# Editing an antibody Fv against a Bacillota ferredoxin

The target is ferredoxin from Bacillota: MKMSIGEKKILFVFGCPNREATVDRLYQVADLIPDPAGRKAVEVLADKLDSEGVEKWYRCFFYNMKLEMEAYYRHKAILNRIVGGSMEVDNDEIDED

The starting Fv, with heavy and light chains each numbered sequentially: VH: QVQLVQSGAEVKKPGASVKVSCKASGYTFTNLLMHWVRQAPGQGLEWMGRIVVSIGKTKYAPRLQDRVTMTRDTSTSTVYMELSSLRSEDTAVYYCARLNLISNDNYWGQGTTVTVSS VL: DVVMTQSPLSLPVTLGQPASISCKSSQSLEDTNGNTFLHWFQQRPGQSPRRLIYKASDRDSGVPDRFSGSGSGTDFTLKISRVEAEDVGVYYCMQDLVPPLTFGQGTRLEIK

The two are predicted to dock like this:
């Protein structure tokens, strides 16, 4: 299963190693989002994780994604200090450019 | 304001089924997690399951999953809980609840008494 | 299933005195980000349940500040600093970290 940086950001904040708990948590998050497009994106993510076969690999994926996102946010904080501002830099933009 | 209004009390015989309704008003009836919780006389609270109203997807407590069915009708803003093969131990007050446990959303229906007796 | 165990099950209290209710879970209710998924509900006689505390320590809107929650991991406490007559009822802890959602047995608070 491929996940966008946006989906990983959501999982980093709201997810946990338990797939079923994460699915229910994401539906609760969607309820709180006033923007219809954002709400739908989170609902779609919950649905993807609630798919057959996801249980077999989800826990390993979550652990690896959490390490990836910890590094992502650490690098972003370093870049913010070097640039001396509140500039937000996406790791994908840096890596690809 | 959000309001959850449930159908009236029911008296049933063992082996019958009951269907309790829960009508929501006050907010858009989409993307809701609607929970069902029951309480036997003099006993504590038991979670029965929940439905994702926007897509109809359900999750039930393992003890009840063979007997409970939750559905919704978005055109009437109503959620239903049906419990089949009733036993005397199913005598309880049945609550619907909109619970978002990461925010201030905490709305409960008034409860529906279901009595199962011979 | 996560088992939630409350004590005491019956709590007679004199008006104006403090009250304390314990809830213990069969496994940690803390997620990987340090959030705690333990909540407290009050059910007054003849009424539907009402949430008092969410995430172990956050008071719900309109809940008096004499109610406070604390604890982490598996061990949690609800405190009422000065019990009032309106506090009579049954108090439940509940967890939503691991499905299915499970409640404690309840603690009946009564005025002596």
């Amino acid at each position: 299963m491929k996940m966008s940086i946006g989906e990983k950001k959501i999982l980093f904040v709201f997810g946990c190693p338990n797939r079923e708990a994460t699915v229910d948590r994401l539906y609760q998050v969607a309820d709180l989002i006033p923007d219809p497009a954002g709400r739908k994106a989170v609902e779609v993510l919950a649905d993807k994780l609630d798919s057959e076969g996801v249980e077999k690999w989800y826990r390993c994926f979550f652990y690896n994604m959490k390490l990836e996102m910890e590094a992502y946010y650490r690098h972003k904080a370093i870049l913010n200090r070097i640039v001396g501002g509140s500039m937000e830099v996406d790791n994908d933009e840096i890596d690809e450019d | 304001q959000v309001q959850l209004v449930q159908s009236g009390a029911e008296v049933k015989k063992p082996g019958a089924s009951v269907k309790v309704s829960c009508k929501a008003s006050g907010y858009t009836f989409t993307n809701l997690l609607m929970h069902w919780v029951r309480q036997a006389p003099g006993q504590g609270l038991e979670w029965m399951g929940r439905i994702v109203v926007s897509i109809g997807k359900t999750k039930y407590a393992p003890r009840l999953q063979d007997r409970v069915t939750m559905t919704r009708d978005t055109s009437t803003s109503t959620v239903y809980m049906e419990l089949s093969s009733l036993r005397s131990e199913d005598t309880a007050v049945y609550y619907c609840a909109r619970l978002n446990l990461i925010s201030n959303d905490n709305y409960w229906g008034q409860g529906t008494t279901v009595t199962v007796s011979s | 299933d996560v088992v939630m165990t409350q004590s005491p099950l019956s709590l007679p209290v004199t008006l104006g005195q403090p009250a304390s209710i314990s809830c213990k879970s069969s496994q940690s209710l803390e997620d990987t980000n340090g959030n705690t998924f333990l909540h407290w509900f009050q059910q007054r006689p003849g009424q539907s349940p009402r949430r008092l505390i969410y995430k172990a320590s956050d008071r719900d809107s309109g809940v008096p500040d004499r109610f406070s929650g604390s604890g982490s991991g598996t061990d949690f406490t609800l405190k009422i600093s000065r019990v009032e007559a309106e506090d009579v009822g049954v108090y439940y802890c509940m967890q939503d970290l691991v499905p299915p959602l499970t409640f404690g047995q309840g603690t009946r608070l009564e005025i002596k």

All structures and outcomes here are computed predictions, and none has been measured.

## Heavy L33V

What happens when heavy L33 in CDR-H1 is shortened to valine?

Prediction: The variant is predicted to bind far more weakly than the starting design, which remains the baseline. Leucine lies against target Y27 and Q28, with a backbone hydrogen bond to target D31. The valine variant cannot be placed reliably on the target, so lost reach is only a possible explanation.

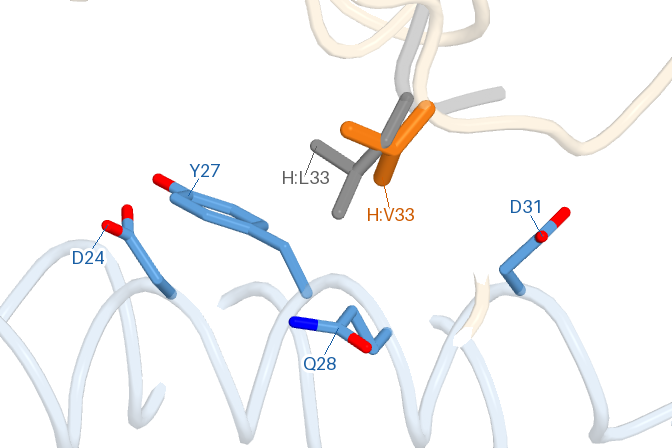
Heavy L33V, with the old side chain gray, the new one orange and target D24, Y27, Q28 and D31 blue. In every panel, a dashed line is a polar contact in that particular model; the text goes by what most predictions agree on, which may be fewer bonds.

## Heavy S103T

What does an extra methyl group do in CDR-H3, through heavy S103T?

Prediction: Much weaker binding is expected, and serine stays. It rests against target L32, where a branched threonine may not fit. No dependable model of the new complex is available to check this.

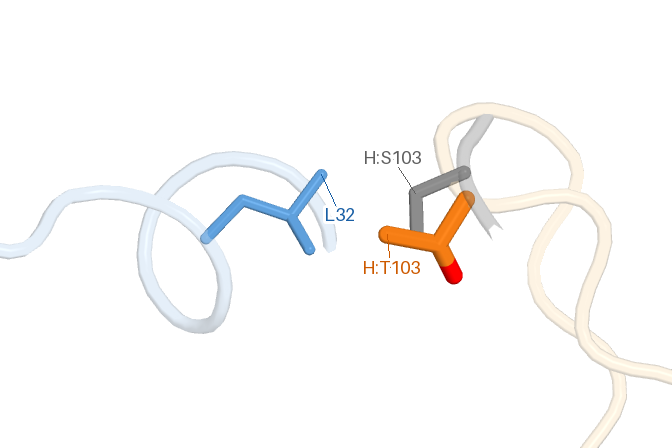
Heavy S103T beside target L32.

## Light T32D

How does a negative charge fare in CDR-L1, with light T32D?

Prediction: This variant is predicted to bind about as tightly as the baseline and is not kept. Threonine contacts target P17 and K66. Aspartate keeps the proline contact and trades the lysine for a hydrogen bond to target Y63, apparently an even exchange.

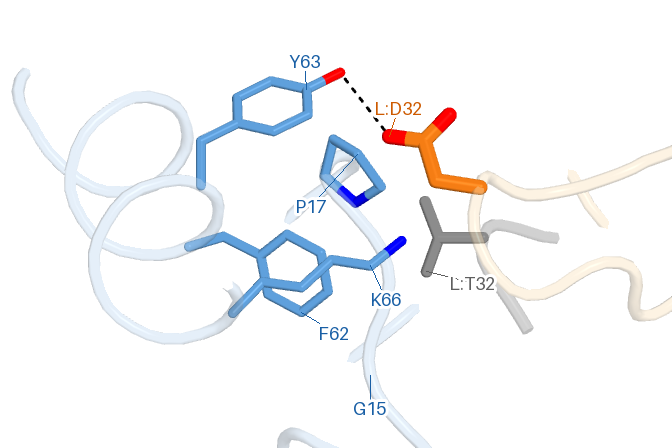
Light T32D with target P17, Y63 and K66.

## Light L97Q

What follows when light L97Q puts an amide in CDR-L3?

Prediction: The Fv is predicted to bind more tightly and becomes the baseline. Leucine only grazes target A21, whereas glutamine hydrogen-bonds to target R25. A polar group probably makes better use of a position within reach of arginine.

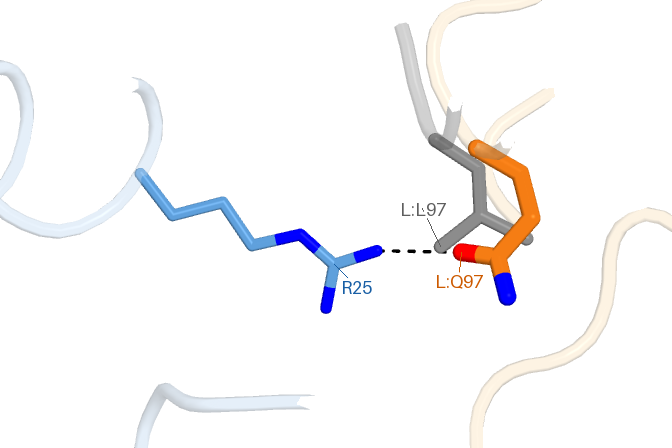
Light L97Q beside target R25.

## Heavy L32I and light T32N

What comes of pairing heavy L32I in CDR-H1 with light T32N in CDR-L1?

Prediction: Modelled binding is essentially unchanged, so neither edit is carried forward. Heavy L32 only brushes target D31 in this baseline, while isoleucine contacts target A30, D31 and R39 and has a backbone hydrogen bond to D31. Light N32 keeps target P17, loses packing against target Y63 and meets target K66 through a backbone hydrogen bond. The edits may offset each other, or both may matter little.

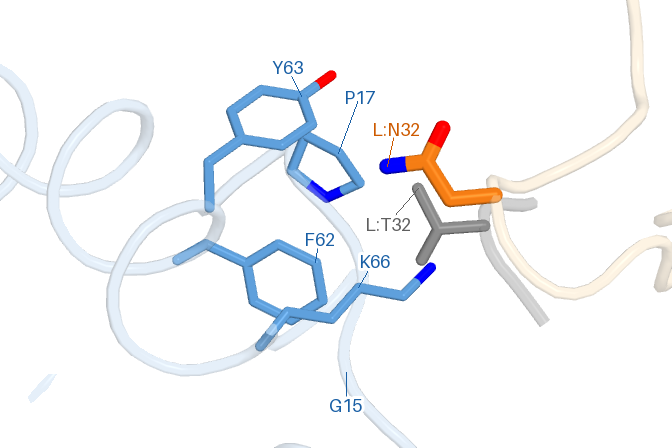
Light T32N among target P17, Y63 and K66.

## Heavy N31L

How does CDR-H1 respond when heavy N31L replaces an amide with a hydrocarbon?

Prediction: Tighter binding is predicted, and the edit joins the baseline. Both residues scarcely reach target D31, so direct contacts do not explain the gain. Elsewhere, heavy T30 gains a backbone hydrogen bond to target R39, heavy L32 settles against target D31, and heavy K59 forms a salt bridge with target D50. Heavy D105 also leaves the like charge of target D31. These shifts may outweigh a lost contact between heavy I55 and target Y27.

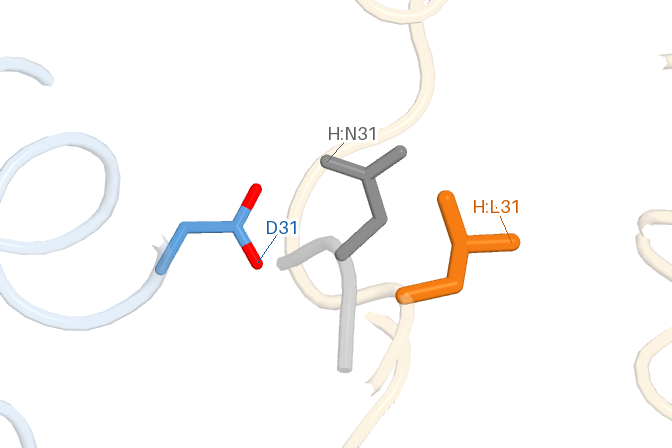
Heavy N31L near target D31.

## Light F37L

What if light F37L exchanges an aromatic ring in CDR-L1 for leucine?

Prediction: The variant is predicted to bind more weakly, and phenylalanine stays. The ring lies against target R25, which leucine hardly reaches. A smaller, purely aliphatic side chain may offer arginine too little.

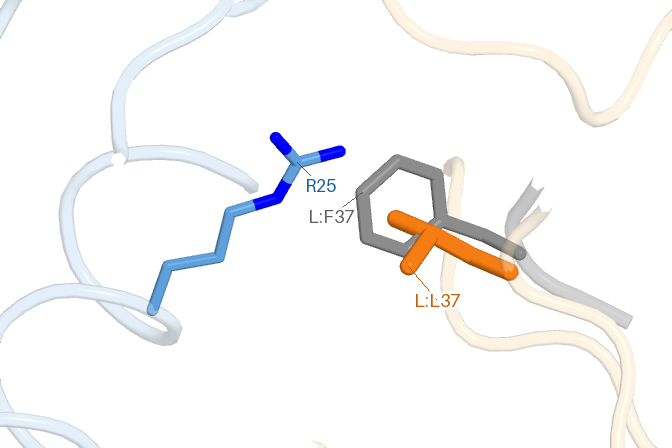
Light F37L beside target R25.

## Light T32D on the updated baseline

How does light T32D fare with light Q97 and heavy L31 in place?

Prediction: This time weaker binding is expected, and the edit is dropped. Aspartate forms a salt bridge with target K66 but gives up threonine's contacts with target P17 and Y63. Neighbouring light N33 also loses its hydrogen bond to that lysine, so the new charge pair may displace more than it adds.

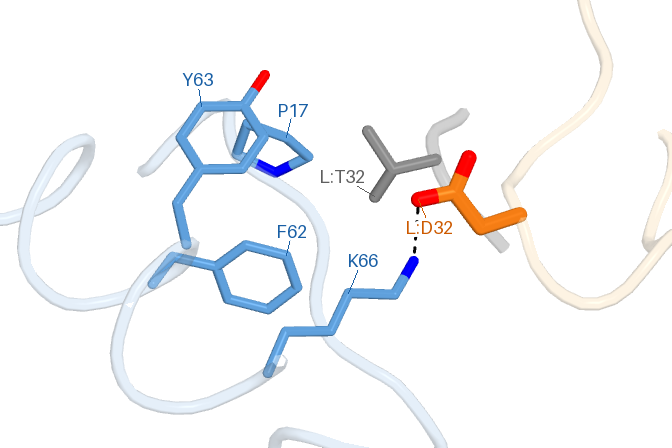
Light T32D with target P17, F62, Y63 and K66.

## Light P99Y

What happens when light P99Y replaces a CDR-L3 proline with tyrosine?

Prediction: The Fv is predicted to bind far more weakly, so proline stays. It sits against target E20 and A21, while tyrosine contacts and hydrogen-bonds to target E20 and D24. Among several surrounding shifts, light D31 loses its salt bridge to target R25. Proline may hold a loop shape worth more than the added hydrogen bonds.

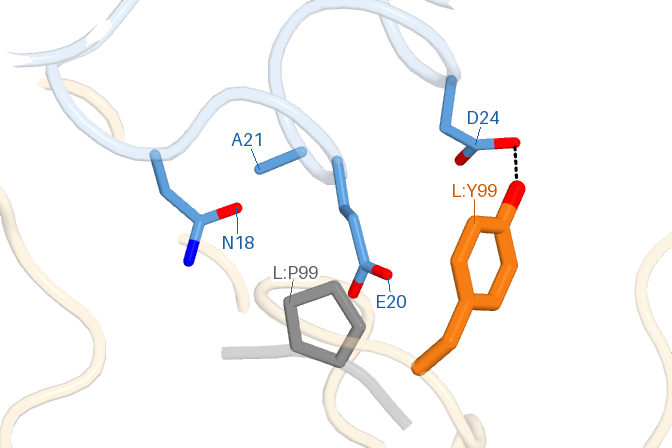
Light P99Y with target E20, A21 and D24.

## Heavy N100H and light T32D

What is the effect of heavy N100H in CDR-H3 together with light T32D?

Prediction: Computed binding is much weaker, and the baseline stands. Histidine preserves asparagine's hydrogen bond to the target Q28 backbone and adds contact with target L32, but light D32 retreats from target P17 and Y63. The links from heavy T30 to target R39 and from heavy K59 to target D50 disappear. Light T32D alone already weakens predicted binding, and the larger drop suggests that histidine adds a cost.

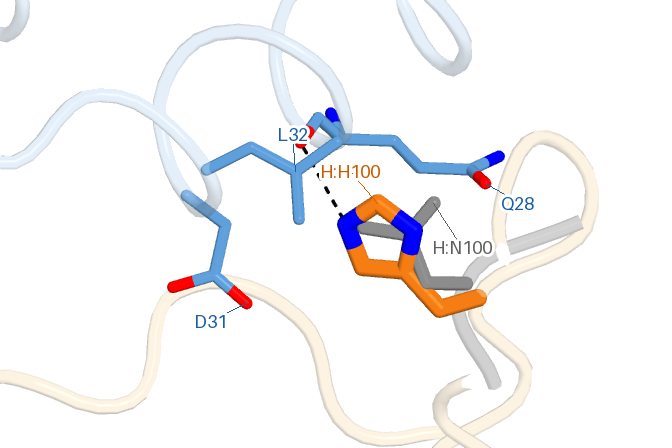
Heavy N100H with target Q28, D31 and L32.

## Heavy L32G and heavy L101F

What if heavy L32G removes a CDR-H1 side chain while heavy L101F enlarges one in CDR-H3?

Prediction: This variant is predicted to bind more tightly, and both edits enter the baseline. Glycine gives up leucine's packing against target Y27, A30, D31 and E43, while heavy position 101 keeps its backbone hydrogen bond to target Q28. Nearby, heavy L31 meets target R39 as heavy T30 loses its bond there. The contacts do not readily explain the gain, and neither edit can be credited alone.

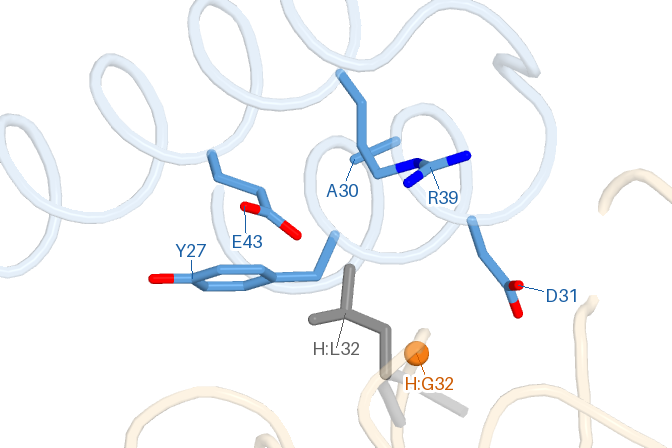
Heavy L32G with target Y27, A30, D31, R39 and E43.

## Heavy G32K

What does a positive charge near target D31 do, through heavy G32K?

Prediction: With lysine, the Fv is predicted to bind more weakly, so glycine stays. Lysine lies against target D31, which glycine only skims, but heavy R98 loses its salt bridge to that aspartate. The added side chain may disturb an existing pairing.

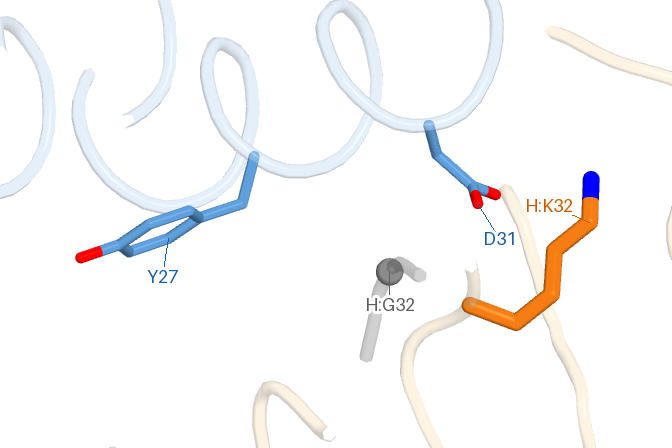
Heavy G32K near target Y27 and D31.

## Heavy N100S

How does a shorter polar residue fare in CDR-H3, with heavy N100S?

Prediction: Weaker binding is predicted, and asparagine is retained. It contacts target Q28 and hydrogen-bonds to its backbone, whereas serine seems too short to do either. New contacts from heavy I55 to target Y27 and from light Q97 to target R25 apparently do not compensate.

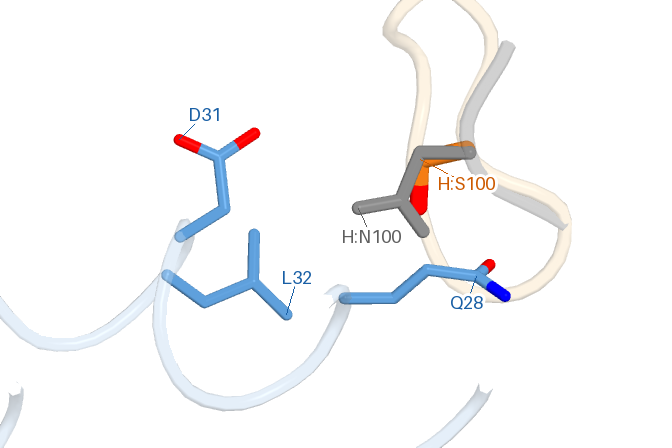
Heavy N100S with target Q28, D31 and L32.

## Heavy G32S

What about a small side chain in CDR-H1, with heavy G32S?

Prediction: The variant is predicted to bind more weakly and is set aside. Serine adds a backbone hydrogen bond to target D31, but heavy K59 loses its salt bridge to target D50. As with heavy G32K, heavy L33 shifts from target D24 to Q28, suggesting that glycine permits a loop position these side chains disturb.

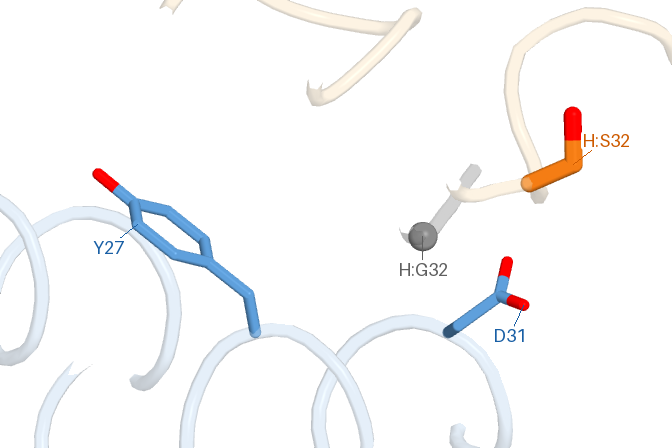
Heavy G32S near target Y27 and D31.

## Heavy I55L and heavy K59Y

What follows when CDR-H2 takes both heavy I55L and heavy K59Y?

Prediction: Far weaker binding is expected, and neither edit is kept. Leucine sits closer than isoleucine to target Y27 and D47. Tyrosine contacts target E20 and removes a like-charge approach to target R19, but sacrifices lysine's salt bridge to target D50. That loss may contribute, although the two edits cannot be separated.

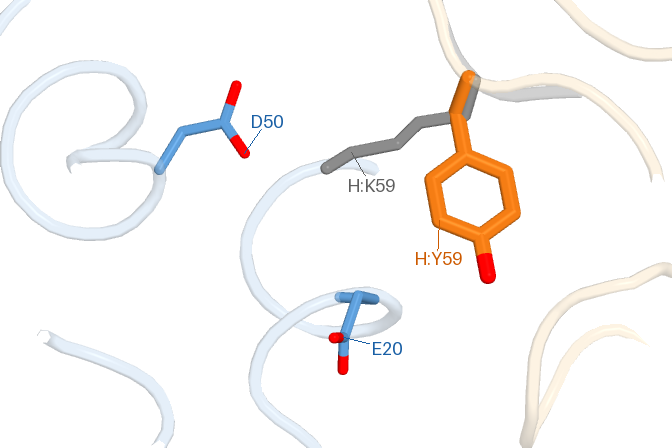
Heavy K59Y with target E20 and D50.

## Light F37Q

What happens when light F37Q replaces the CDR-L1 ring with an amide?

Prediction: The Fv is predicted to bind about as tightly as before, leaving the baseline unchanged. Like leucine, glutamine loses most of the contact with target R25, so contacts do not explain their different outcomes. Polarity or the changed baseline may matter.

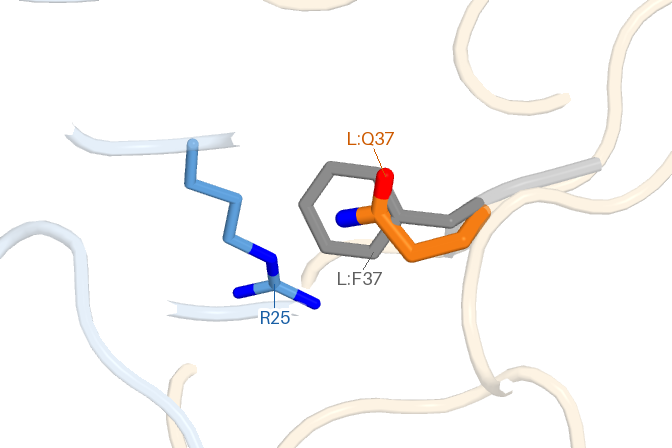
Light F37Q beside target R25.

## Heavy I55W and heavy I102Y

What do two aromatics bring, heavy I55W in CDR-H2 and heavy I102Y in CDR-H3?

Prediction: Computed binding stays about level, and the pair is not adopted. Tryptophan reaches target Y27 and E43 and hydrogen-bonds to the former, where isoleucine makes little contact. Heavy Y102 keeps target Q28 and V29 and exchanges target L32 for F14 and R25. Broader contact brings no evident net benefit.

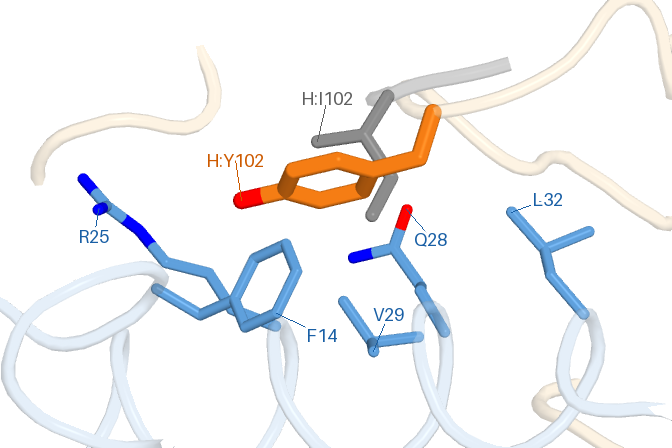
Heavy I102Y with target F14, R25, Q28, V29 and L32.

## The resulting design and what the target favors

The best design carries light L97Q and heavy N31L, L32G and L101F, and is predicted to bind far more tightly than the start.

Its sequence: VH: QVQLVQSGAEVKKPGASVKVSCKASGYTFTLGLMHWVRQAPGQGLEWMGRIVVSIGKTKYAPRLQDRVTMTRDTSTSTVYMELSSLRSEDTAVYYCARLNFISNDNYWGQGTTVTVSS VL: DVVMTQSPLSLPVTLGQPASISCKSSQSLEDTNGNTFLHWFQQRPGQSPRRLIYKASDRDSGVPDRFSGSGSGTDFTLKISRVEAEDVGVYYCMQDQVPPLTFGQGTRLEIK

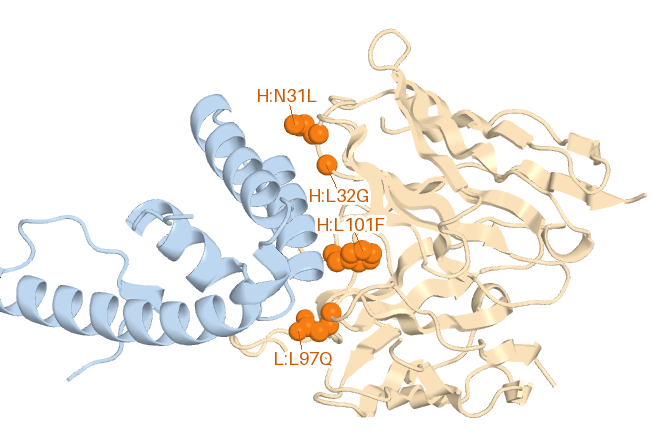
The whole final complex, with the target pale blue, the binder pale orange and side chains that differ from the start as orange spheres.

The predictions favor hydrophobic contact along the target helix from D24 to L32. Heavy L33 and V52 cover target Y27, and heavy I102 covers target Q28, V29 and L32. Beside them, the preferred residues are asparagine at heavy 100 to reach the target Q28 backbone and a small serine at heavy 103. Leucine is favored at heavy 31, as is glycine at heavy 32 together with phenylalanine at heavy 101.

Around this core, the models pair positive side chains with target acids: heavy R50 with D24, heavy K57 with D47 and D50, heavy K59 with D50, and heavy R98 with D31. Target R25 meets light D96 and F37. Glutamine is favored over leucine at light 97, although its hydrogen bond to that arginine is absent from the final model. Light T32 and N33 suit the region around target P17 and K66 with neutral polar groups, and light P99 fits against target E20 and A21.

The predictions disfavor shortening heavy L33 or N100, branching at heavy 103, lysine or serine at heavy 32, leucine at light 37 and tyrosine at light 99. Aspartate at light 32 is neutral at best. A new hydrogen bond or salt bridge is best judged alongside the contacts it displaces.